A phenylalanine near the C-terminal end of the target, an NTP pyrophosphohydrolase from Synergistales, stands out at this site, with several binder side chains gathered around its ring. The binder is a 94-residue helical miniprotein. All structures and binding effects here are model predictions, not experimental findings.

Target sequence: MSLKDSHITCDWQQMDEYISKFFGKGVRVHSLLRSAVTVPLLSISGRPAVLLVEKKKDLPVHGGQVAFPGGKKEPHDASPVDTALREFSEETGLPSDALHVVGVMEPELTYTTGYVIVPVVGIIERADLLKRIKVDNNEISRVVLFFLDGADGQGLKFNLETLASDLGFSLLYPEFELESGLKIWGATGRILFRVLANGKQFFQGARECQCH

Starting binder: MSKNLTEEDFFEFFSENSKGIRNIVAKEYAEIIKELIKEGKPSKTILVLIYQLFKLSKDKGYKVLKEYLKSPEGRKEFKEFLKEFGFDFSPFLD

The predicted pose of the binder on its target:
């Protein structure tokens, strides 16, 4: 488990090979598009939080959804980390080096939209940078903060999502509801849960690639 | 914003809090899966969910798997599942 989080230096070819092994022959990931997101951890008044964004409502696929900053691999992205950092910078207006990468999570699927998502965990060490986030771009409508120490007592629901009925894959995941009424669900909810449930592993061995 | 958390602070936070979240979620997963077993036919979908439950709680995973295996249809589907997906449940069996 922890060895998989050492993919920081893997290029996309190495990551594609890993994705094929990780899901195995039971899931046909070959035809899915590649994407990456950042999982930006930070501190607000001493409390651990993660940065999310609300996508603009007029976007065709993701409009109005709360999601991690991120998006589709583009032809010149050398690595999932490069994809994630590029999208982070594009969506927030912050420089890519505002986020210090500490780990890469096992990939997630969003079968209904056709993506394999590589989550890239990092720390925003300068919380004052939040004031610089530019929300007047074409992609996001606002910044959303989720406080990690409040996750177990409020707004949890449990959902079953079938990825491919002919392959026999389904997922159970919690859905999180914020005080604003915004919901975190789908692949975003699954990634957030994995951070909450297994987050300590991202702070060991995160700087090594273990692509095979 | 008086203090920024370090990597060590995040490690400590997750070390102290992740088990509680896993236990809450495992309890709810077990109940959902038990209900699916009662209402439906044995299927690969249910076995994948049981495997996910094992990752959260071996104890609850074992209990739910035992319930699944009570029927001959469940036992047959489980044998086929082991051949197809290669999941290793042996640490959780007698």
């Amino acid at each position: 488990m922890s060895l998989k989080d050492s993919h920081i230096t893997c290029d996309w070819q190495q990551m594609d090979e890993y994705i094929s092994k990780f899901f195995g022959k039971g899931v046909r990931v070959h035809s899915l598009l590649r994407s990456a997101v950042t999982v930006p951890l930070l501190s607000i008044s001493g409390r651990p939080a993660v940065l999310l964004v609300e996508k603009k409502k007029d976007l065709p696929v993701h409009g109005g959804q709360v999601a991690f900053p991120g998006g589709k691999k583009e032809p010149h992205d050398a690595s999932p980390v490069d994809t994630a950092l590029r999208e982070f910078s594009e969506e927030t207006g912050l420089p890519s080096d505002a986020l210090h990468v500490v780990g890469v999570m096992e990939p997630e699927l969003t079968y209904t939209t056709g993506y394999v998502i590589v989550p890239v965990v990092g720390i925003i060490e300068r919380a004052d940078l939040l004031k610089r986030i530019k929300v007047d771009n074409n992609e996001i409508s606002r910044v959303v903060l989720f406080f990690l120490d409040g996750a177990d007592g409020q707004g949890l629901k449990f959902n079953l999502e079938t990825l491919a009925s002919d392959l026999g894959f389904s997922l159970l995941y919690p859905e999180f509801e914020l005080e604003s009424g915004l919901k975190i669900w789908g692949a975003t909810g699954r990634i957030l849960f994995r951070v909450l449930a297994n987050g300590k592993q991202f702070f060991q061995g995160a700087r090594e690639c273990q692509c095979h | 914003m008086s203090k920024n958390l370090t990597e060590e602070d995040f490690f400590e936070f997750f070390s102290e809090n992740s088990k509680g979240i896993r236990n809450i979620v495992a309890k709810e997963y077990a109940e959902i899966i038990k209900e699916l077993i009662k209402e439906g036919k044995p299927s690969k979908t249910i076995l994948v969910l049981i495997y996910q439950l094992f990752k959260l709680s071996k104890d609850k995973g074992y209990k739910v798997l035992k319930e699944y295996l009570k029927s001959p249809e469940g036992r047959k589907e489980f044998k086929e599942f082991l051949k197809e997906f290669g999941f290793d449940f042996s640490p959780f069996l007698d």

That phenylalanine is the target's Phe203. The binder's first helix runs past it toward the target's Phe193 and Phe158, while the second meets the stretch from Phe169 to Leu172. Every replacement is made in the binder, on the best design so far.

## Positions 11, 13 and 14

This variant has leucine in place of Phe11 and tyrosine in place of both Phe13 and Phe14. In the first helix, these rings cover a target surface including Pro48, Leu148, Lys200 and Phe203. Is the variant predicted to strengthen or weaken binding?

It is predicted to weaken it greatly. Leu11 keeps only the target's Phe203, Tyr13 hydrogen-bonds to the backbone of Gly46 and Arg47, and Tyr14 shifts toward Leu41 and Pro48. Hydrogen bonds from the binder's Lys3, Ser18 and Arg22 disappear, suggesting a displaced helix, though no single replacement can be blamed.

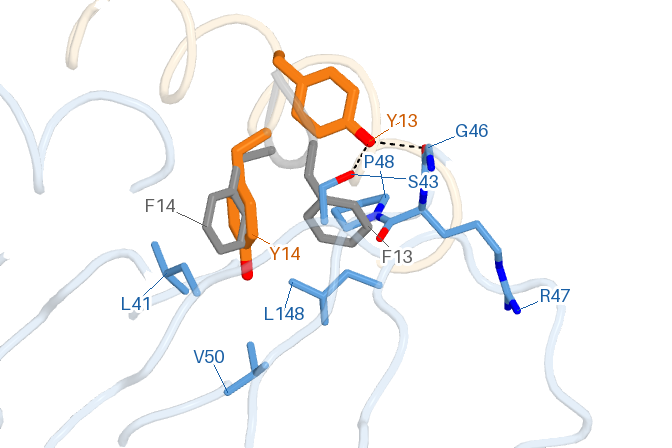
Tyrosines in place of Phe13 and Phe14 near target Arg47, Pro48 and Leu148, with the old binder laid onto the new pose, old side chains gray, new ones orange and target residues blue. The close-ups each come from a single predicted structure, whose polar contacts are dashed; the discussion ignores those that don't recur across predictions.

## Positions 7, 10 and 56

Next come arginine in place of Glu7, aspartate in place of Phe10 and isoleucine in place of Leu56. The first two originals share the target's Ile123 and Phe203, while Leu56, in the second helix, touches its Phe193. Is this a poorer predicted binder than the best design so far?

Yes, far poorer. No reliable arrangement of the complex emerges. Burying aspartate's charge where a ring sat is a plausible cause, but is not tested separately.

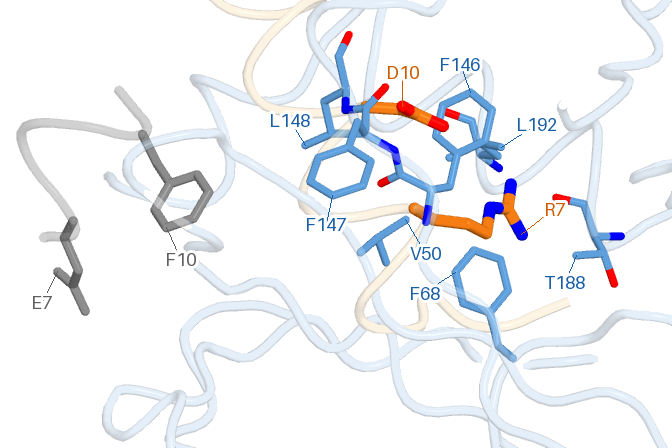
Arginine in place of Glu7 and aspartate in place of Phe10, laid onto the earlier design's pose, with target Val50, Phe146 and Leu148.

## Position 28

The binder's Glu28 rests against the target's Phe158. Would glutamine in place of Glu28 be preferred for engaging the target?

No, neither is predicted to bind better, so glutamate stays. Gln28 makes the same contact, suggesting that the charge matters little here.

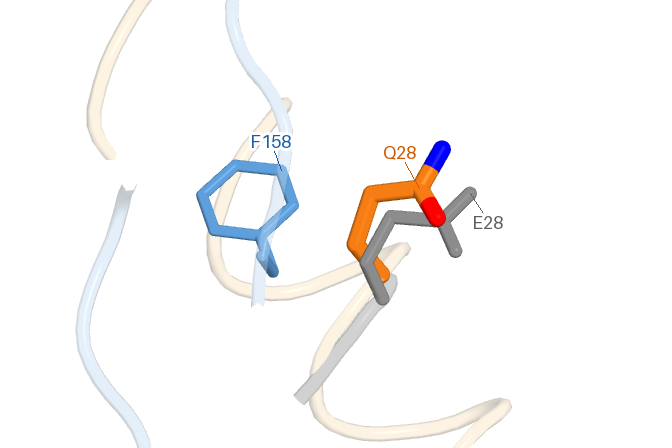
Glutamine in place of Glu28, beside target Phe158.

## Position 22

The binder's Arg22 lies against the target's Ala197 and hydrogen-bonds to its backbone. What does leucine in place of Arg22 do to predicted affinity?

It reduces it. Leu22 still touches Ala197, but its side chain cannot donate a hydrogen bond. The binder's Ser18 also loses its bond to the target's Leu196, so arginine probably helps secure this stretch.

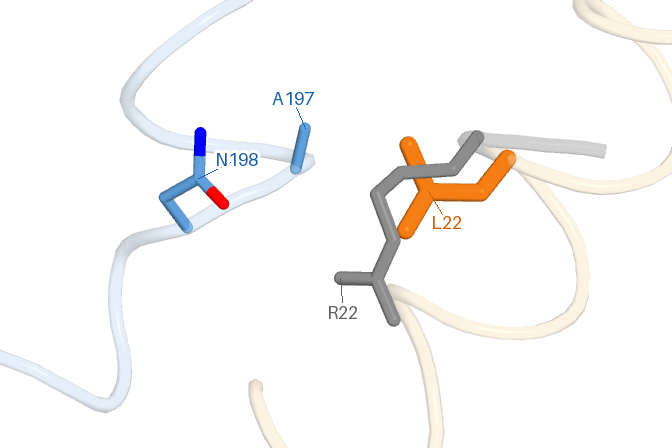
Leucine in place of Arg22, near target Ala197 and Asn198.

## Position 52

Gln52, in the binder's second helix, leans on the target's Leu171. Is isoleucine in place of Gln52 predicted to strengthen or weaken binding?

Predicted binding is much weaker. Ile52 hardly reaches Leu171, and the binder's Leu49 loses the target's Leu160. A shorter, branched side chain may fit poorly despite being more hydrophobic, although these small shifts do not fully explain so large a drop.

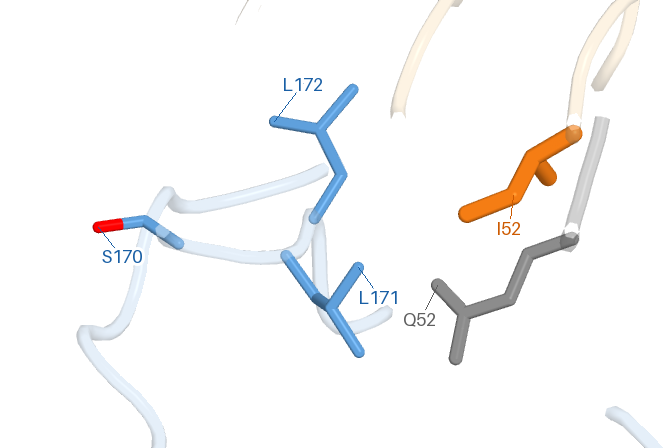
Isoleucine in place of Gln52, near target Ser170, Leu171 and Leu172.

## Position 24

The binder's Ile24 only grazes the target's Asp152. With tyrosine in place of Ile24, is the variant a poorer predicted binder than the best design so far?

No, it is about equivalent, and isoleucine is retained. Tyr24 reaches the target's Leu156 and Phe158, but added contact does not always bring a predicted gain.

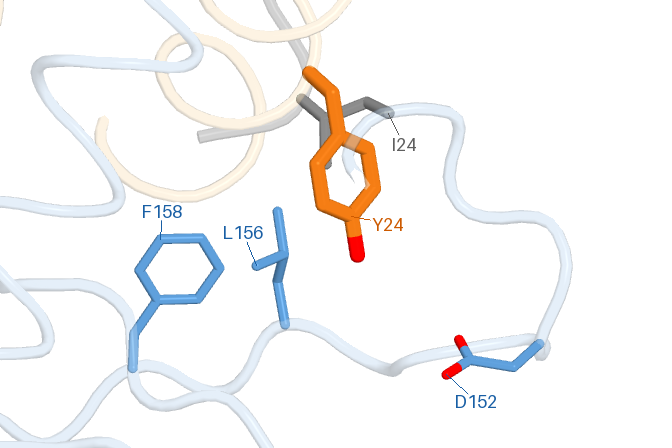
Tyrosine in place of Ile24, with target Asp152, Leu156 and Phe158.

## Positions 4, 18 and 28

Consider serine in place of Asn4, proline in place of Ser18 and aspartate in place of Glu28. The first two originals hydrogen-bond to the target backbone at Glu125 and Leu196 respectively, and the third touches its Phe158. Would this variant be preferred?

No, the best design so far is predicted to bind far better. The variant finds no dependable docking position. Proline lacks serine's hydroxyl and tends to disrupt helices, making it a suspect among the three.

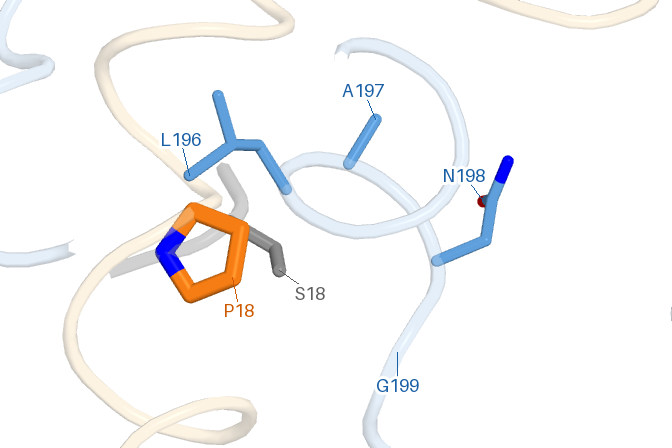
Proline in place of Ser18, by target residues Leu196 to Gly199.

## Positions 21, 25 and 43

This variant has phenylalanine in place of Ile21, serine in place of Val25 and proline in place of Ser43. Ile21 and Val25 share the target's Phe193, and Val25 also meets its Phe158; Ser43 makes no lasting contact. What happens to predicted affinity?

It falls sharply, and the binder's placement becomes uncertain. Serine may cover the target's rings poorly, or proline may disturb the second helix; the effects cannot be separated.

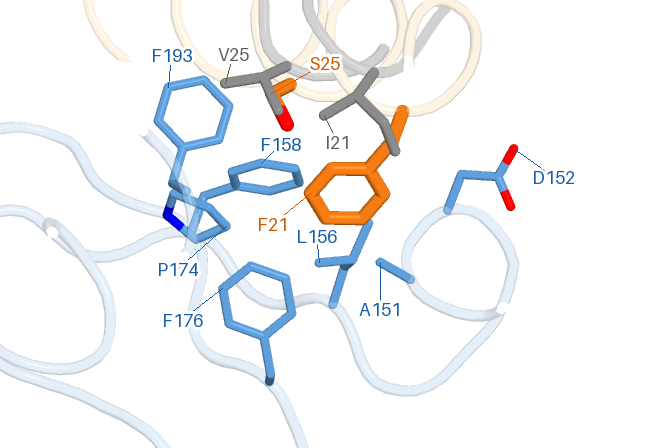
Phenylalanine in place of Ile21 and serine in place of Val25, laid onto the earlier design's pose near target Leu156, Phe158 and Phe193.

## Positions 7, 14 and 22

Take leucine in place of Glu7, tyrosine in place of Phe14 and histidine in place of Arg22. Glu7 and Phe14 both touch the target's Phe203, while Arg22 bonds to its Ala197 backbone. Is binding predicted to strengthen or weaken?

It is predicted to weaken greatly, with no trustworthy complex. Both variants carrying Tyr14 fare badly, perhaps because its hydroxyl suits this largely nonpolar pocket poorly, but both carry other replacements.

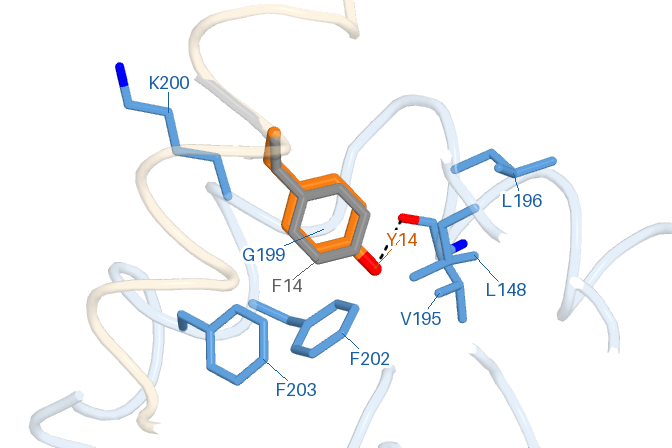
Tyrosine in place of Phe14, among target Leu148, Val195, Lys200 and Phe203.

## Position 49

Leu49, in the binder's second helix, contacts the target's Leu160, Leu171 and Leu172. Does asparagine in place of Leu49 make a poorer predicted binder?

No, a better one, and this becomes the best design so far. Asn49 still touches Leu171 and Leu172 and hydrogen-bonds to the target backbone at Ser170 and Leu172. The binder's Thr45 also gains a bond to Ser170. The likely lesson is that a leucine-rich surface can still offer backbone groups to a polar partner.

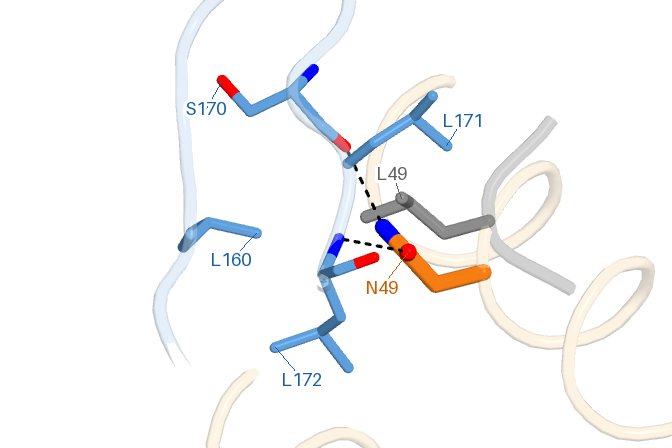
Asparagine in place of Leu49, with target Leu160, Ser170, Leu171 and Leu172.

## Positions 18, 21 and 85

Now come asparagine in place of Ser18, phenylalanine in place of Ile21 and leucine in place of Phe85. Ser18 bonds to the target's Leu196 backbone, Ile21 now touches that same leucine, and Phe85, in the fourth helix, meets the target's Phe169. Would this variant be preferred?

Yes, it is predicted to bind better, and all three replacements are carried forward with Asn49. Asn18 bonds to the target backbone at Leu196, Gly199 and Lys200. Phe21 spans the target's Leu156, Phe193, Leu196 and Ala197, while Leu85 keeps Phe169. The binder's Arg22 adds a bond to the target's Asn198.

Extra hydrogen bonds and fuller packing may both help, but neither is isolated. Phe21 also appeared in a poor variant, so its company evidently matters.

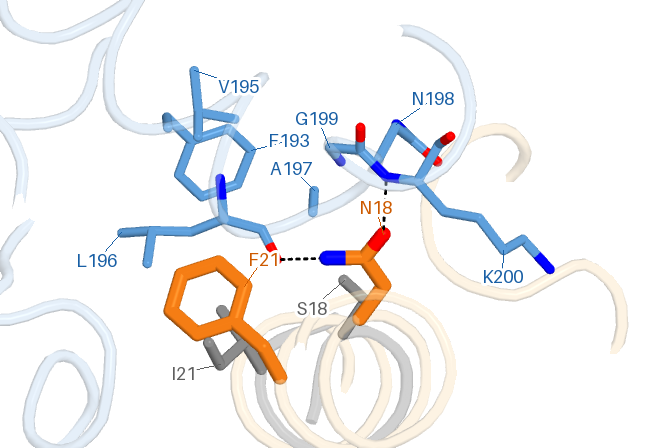
Asparagine in place of Ser18 and phenylalanine in place of Ile21, near target Phe193, Leu196, Gly199 and Lys200.

## Position 48

The binder's Val48 sits against the target's Phe169 and Leu171. What does alanine in place of Val48 do to predicted affinity?

It lowers it. Ala48 keeps Phe169 but loses Leu171, probably because a lone methyl group cannot bridge both. New contacts from the binder's Leu36 and Phe87 do not compensate.

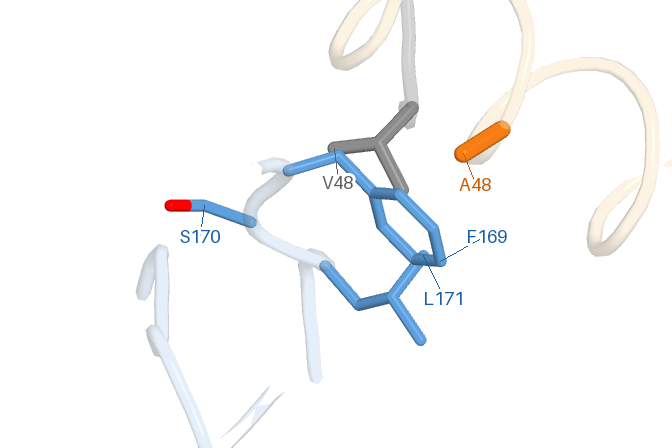
Alanine in place of Val48, beside target Phe169, Ser170 and Leu171.

## Positions 13, 22 and 33

This variant has alanine in place of Phe13, aspartate in place of Arg22 and leucine in place of Ile33. On the target, Phe13 covers Pro48, Leu148 and Asp149, Arg22 bonds to Ala197 and Asn198, and Ile33 skims Leu172. Is binding predicted to strengthen or weaken?

It is predicted to weaken greatly, leaving no convincing bound arrangement. Losing a large ring and a long hydrogen-bond donor together could explain this, though their shares are unknown.

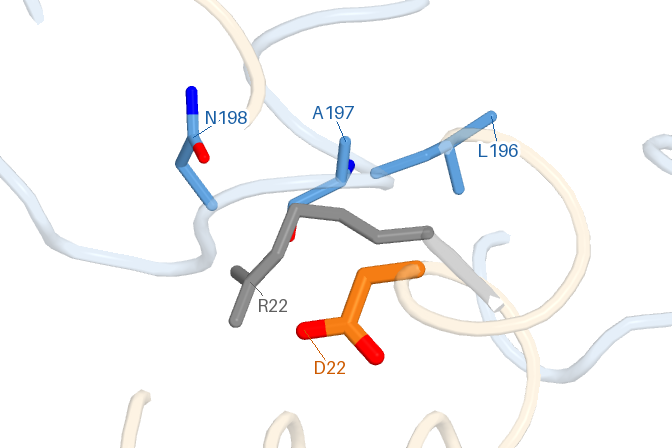
Aspartate in place of Arg22, near target Leu196, Ala197 and Asn198.

## Position 5

Leu5, in the binder's opening loop, touches the target's Ser43 and Pro48. Does phenylalanine in place of Leu5 make a poorer predicted binder?

Yes, a poorer one. Phe5 keeps both partners, reaches the target's Gly46 and bonds through its own backbone to Ser43. These contacts do not explain the decline.

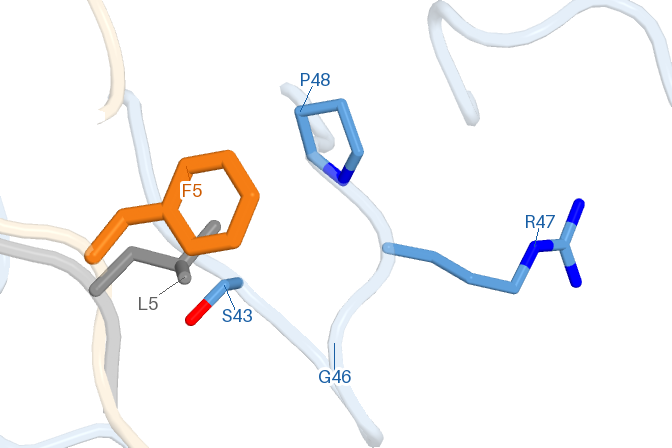
Phenylalanine in place of Leu5, with target Ser43, Gly46, Arg47 and Pro48.

## Position 11

The binder's Phe11 lies against the target's Lys200 and Phe203. Would glutamate in place of Phe11 be preferred?

No, the best design so far is predicted to bind far better. Glu11 loses both partners and only brushes the target's Gln204. Although a lysine is nearby, this spot appears to need nonpolar coverage more than an opposite charge.

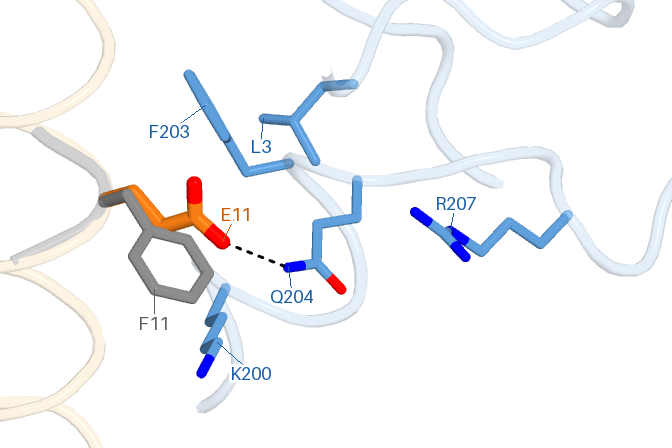
Glutamate in place of Phe11, near target Lys200, Phe203 and Gln204.

## Positions 10, 11 and 36

Here are tryptophan in place of Phe10 and glutamate in place of both Phe11 and Leu36. On the target, Phe10 contacts Leu41, Leu42, Pro48, Ile123 and Phe203, Phe11 meets Lys200 and Phe203, and Leu36 touches Leu160. What happens to predicted affinity?

It drops steeply. Trp10 keeps the old ring's partners, Glu11 touches the target's Phe203 and Gln204, and Glu36 scarcely reaches its Leu172. Glu11 alone already causes a large predicted loss, so tryptophan's own effect remains unknown.

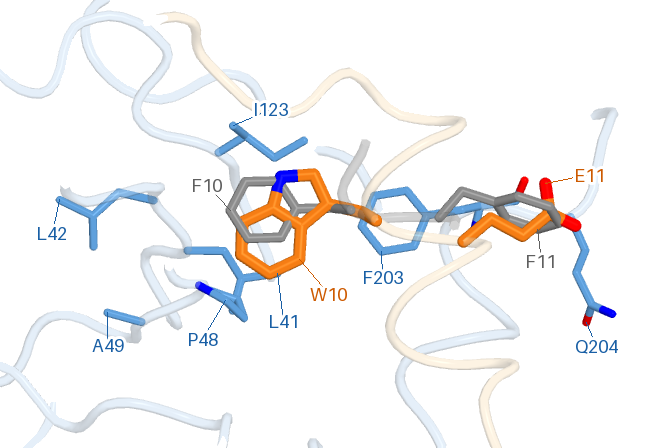
Tryptophan in place of Phe10 and glutamate in place of Phe11, with target Leu41, Pro48, Ile123 and Phe203.

## Position 7

The binder's Glu7 lies along the target's Val102, Ile123 and Phe203. Is histidine in place of Glu7 predicted to strengthen or weaken binding?

Predicted binding is far weaker. His7 trades the target's Ile123 for Ala206 and bonds to the Phe203 backbone. Farther along, the binder's Asn18 loses its bond to the target's Leu196, suggesting that the ring nudges the helix out of position.

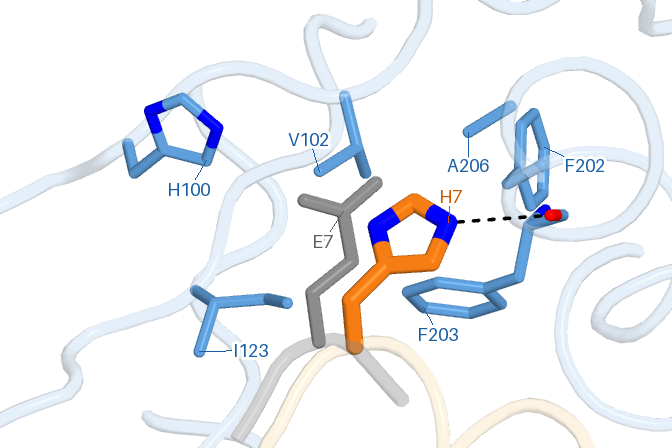
Histidine in place of Glu7, among target Val102, Ile123, Phe203 and Ala206.

## Positions 10, 11 and 28

This variant has leucine in place of both Phe10 and Phe11, and aspartate in place of Glu28. The rings flank the target's Phe203, while Glu28 now only grazes its Leu156 and Phe158. Is this a poorer predicted binder than the best design so far?

Yes, it is poorer. Leu10 retains only the target's Leu41 and Ile123, Leu11 only its Phe203, and Asp28 has no stable contact. Leucine probably fills these spaces less completely than phenylalanine, though aspartate may contribute.

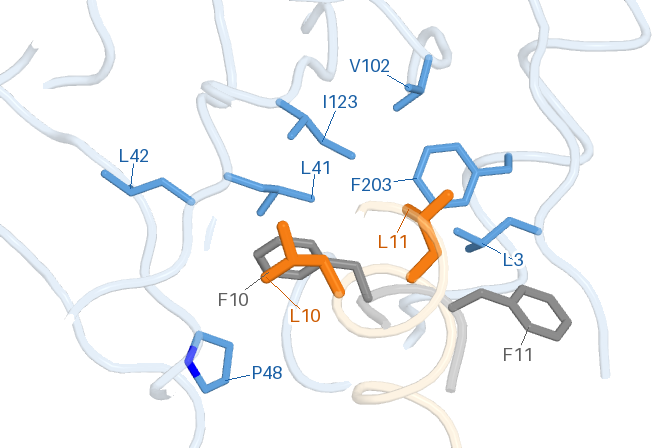
Leucines in place of Phe10 and Phe11, near target Leu41, Pro48, Ile123 and Phe203.

## What the predictions favor

The best design overall has asparagine in place of both Ser18 and Leu49, phenylalanine in place of Ile21 and leucine in place of Phe85. It is predicted to bind far better than the starting binder, with a confidently modelled interface.

Final binder: MSKNLTEEDFFEFFSENNKGFRNIVAKEYAEIIKELIKEGKPSKTILVNIYQLFKLSKDKGYKVLKEYLKSPEGRKEFKEFLKELGFDFSPFLD

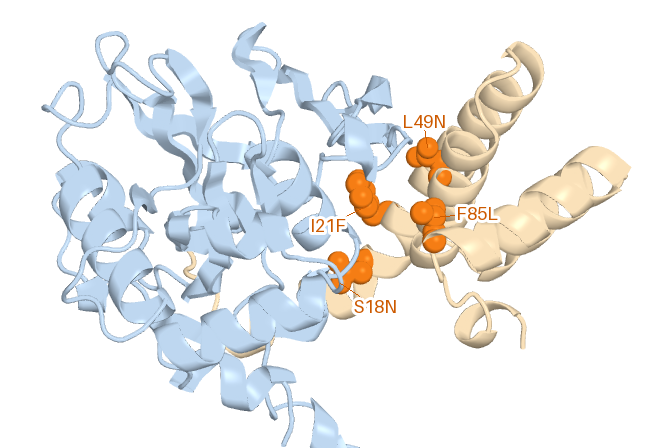
The whole final complex, with the target pale blue, the binder pale orange and side chains that differ from the start as orange spheres.

The predictions favor phenylalanines at binder positions 10, 11, 13 and 14, covering the target surface around Pro48, Leu148 and Phe203. Only position 11 is tested alone. Nearby, they favor keeping the binder's Leu5 and Glu7.

They also favor side chains that hydrogen-bond to the target backbone: the binder's Asn49 at Ser170 and Leu172, Arg22 at Ala197, and Asn18 at Leu196, Gly199 and Lys200. Asn18's support is shared with Leu85 and with Phe21, which packs against the target's Phe193. In the second helix, the binder's Val48 and Gln52 are worth keeping, while positions 24 and 28 tolerate tyrosine and glutamine respectively.

The predictions argue against charged or smaller side chains in the phenylalanine cluster, prolines in the contacting helices, and giving up a backbone hydrogen bond for a hydrophobic side chain.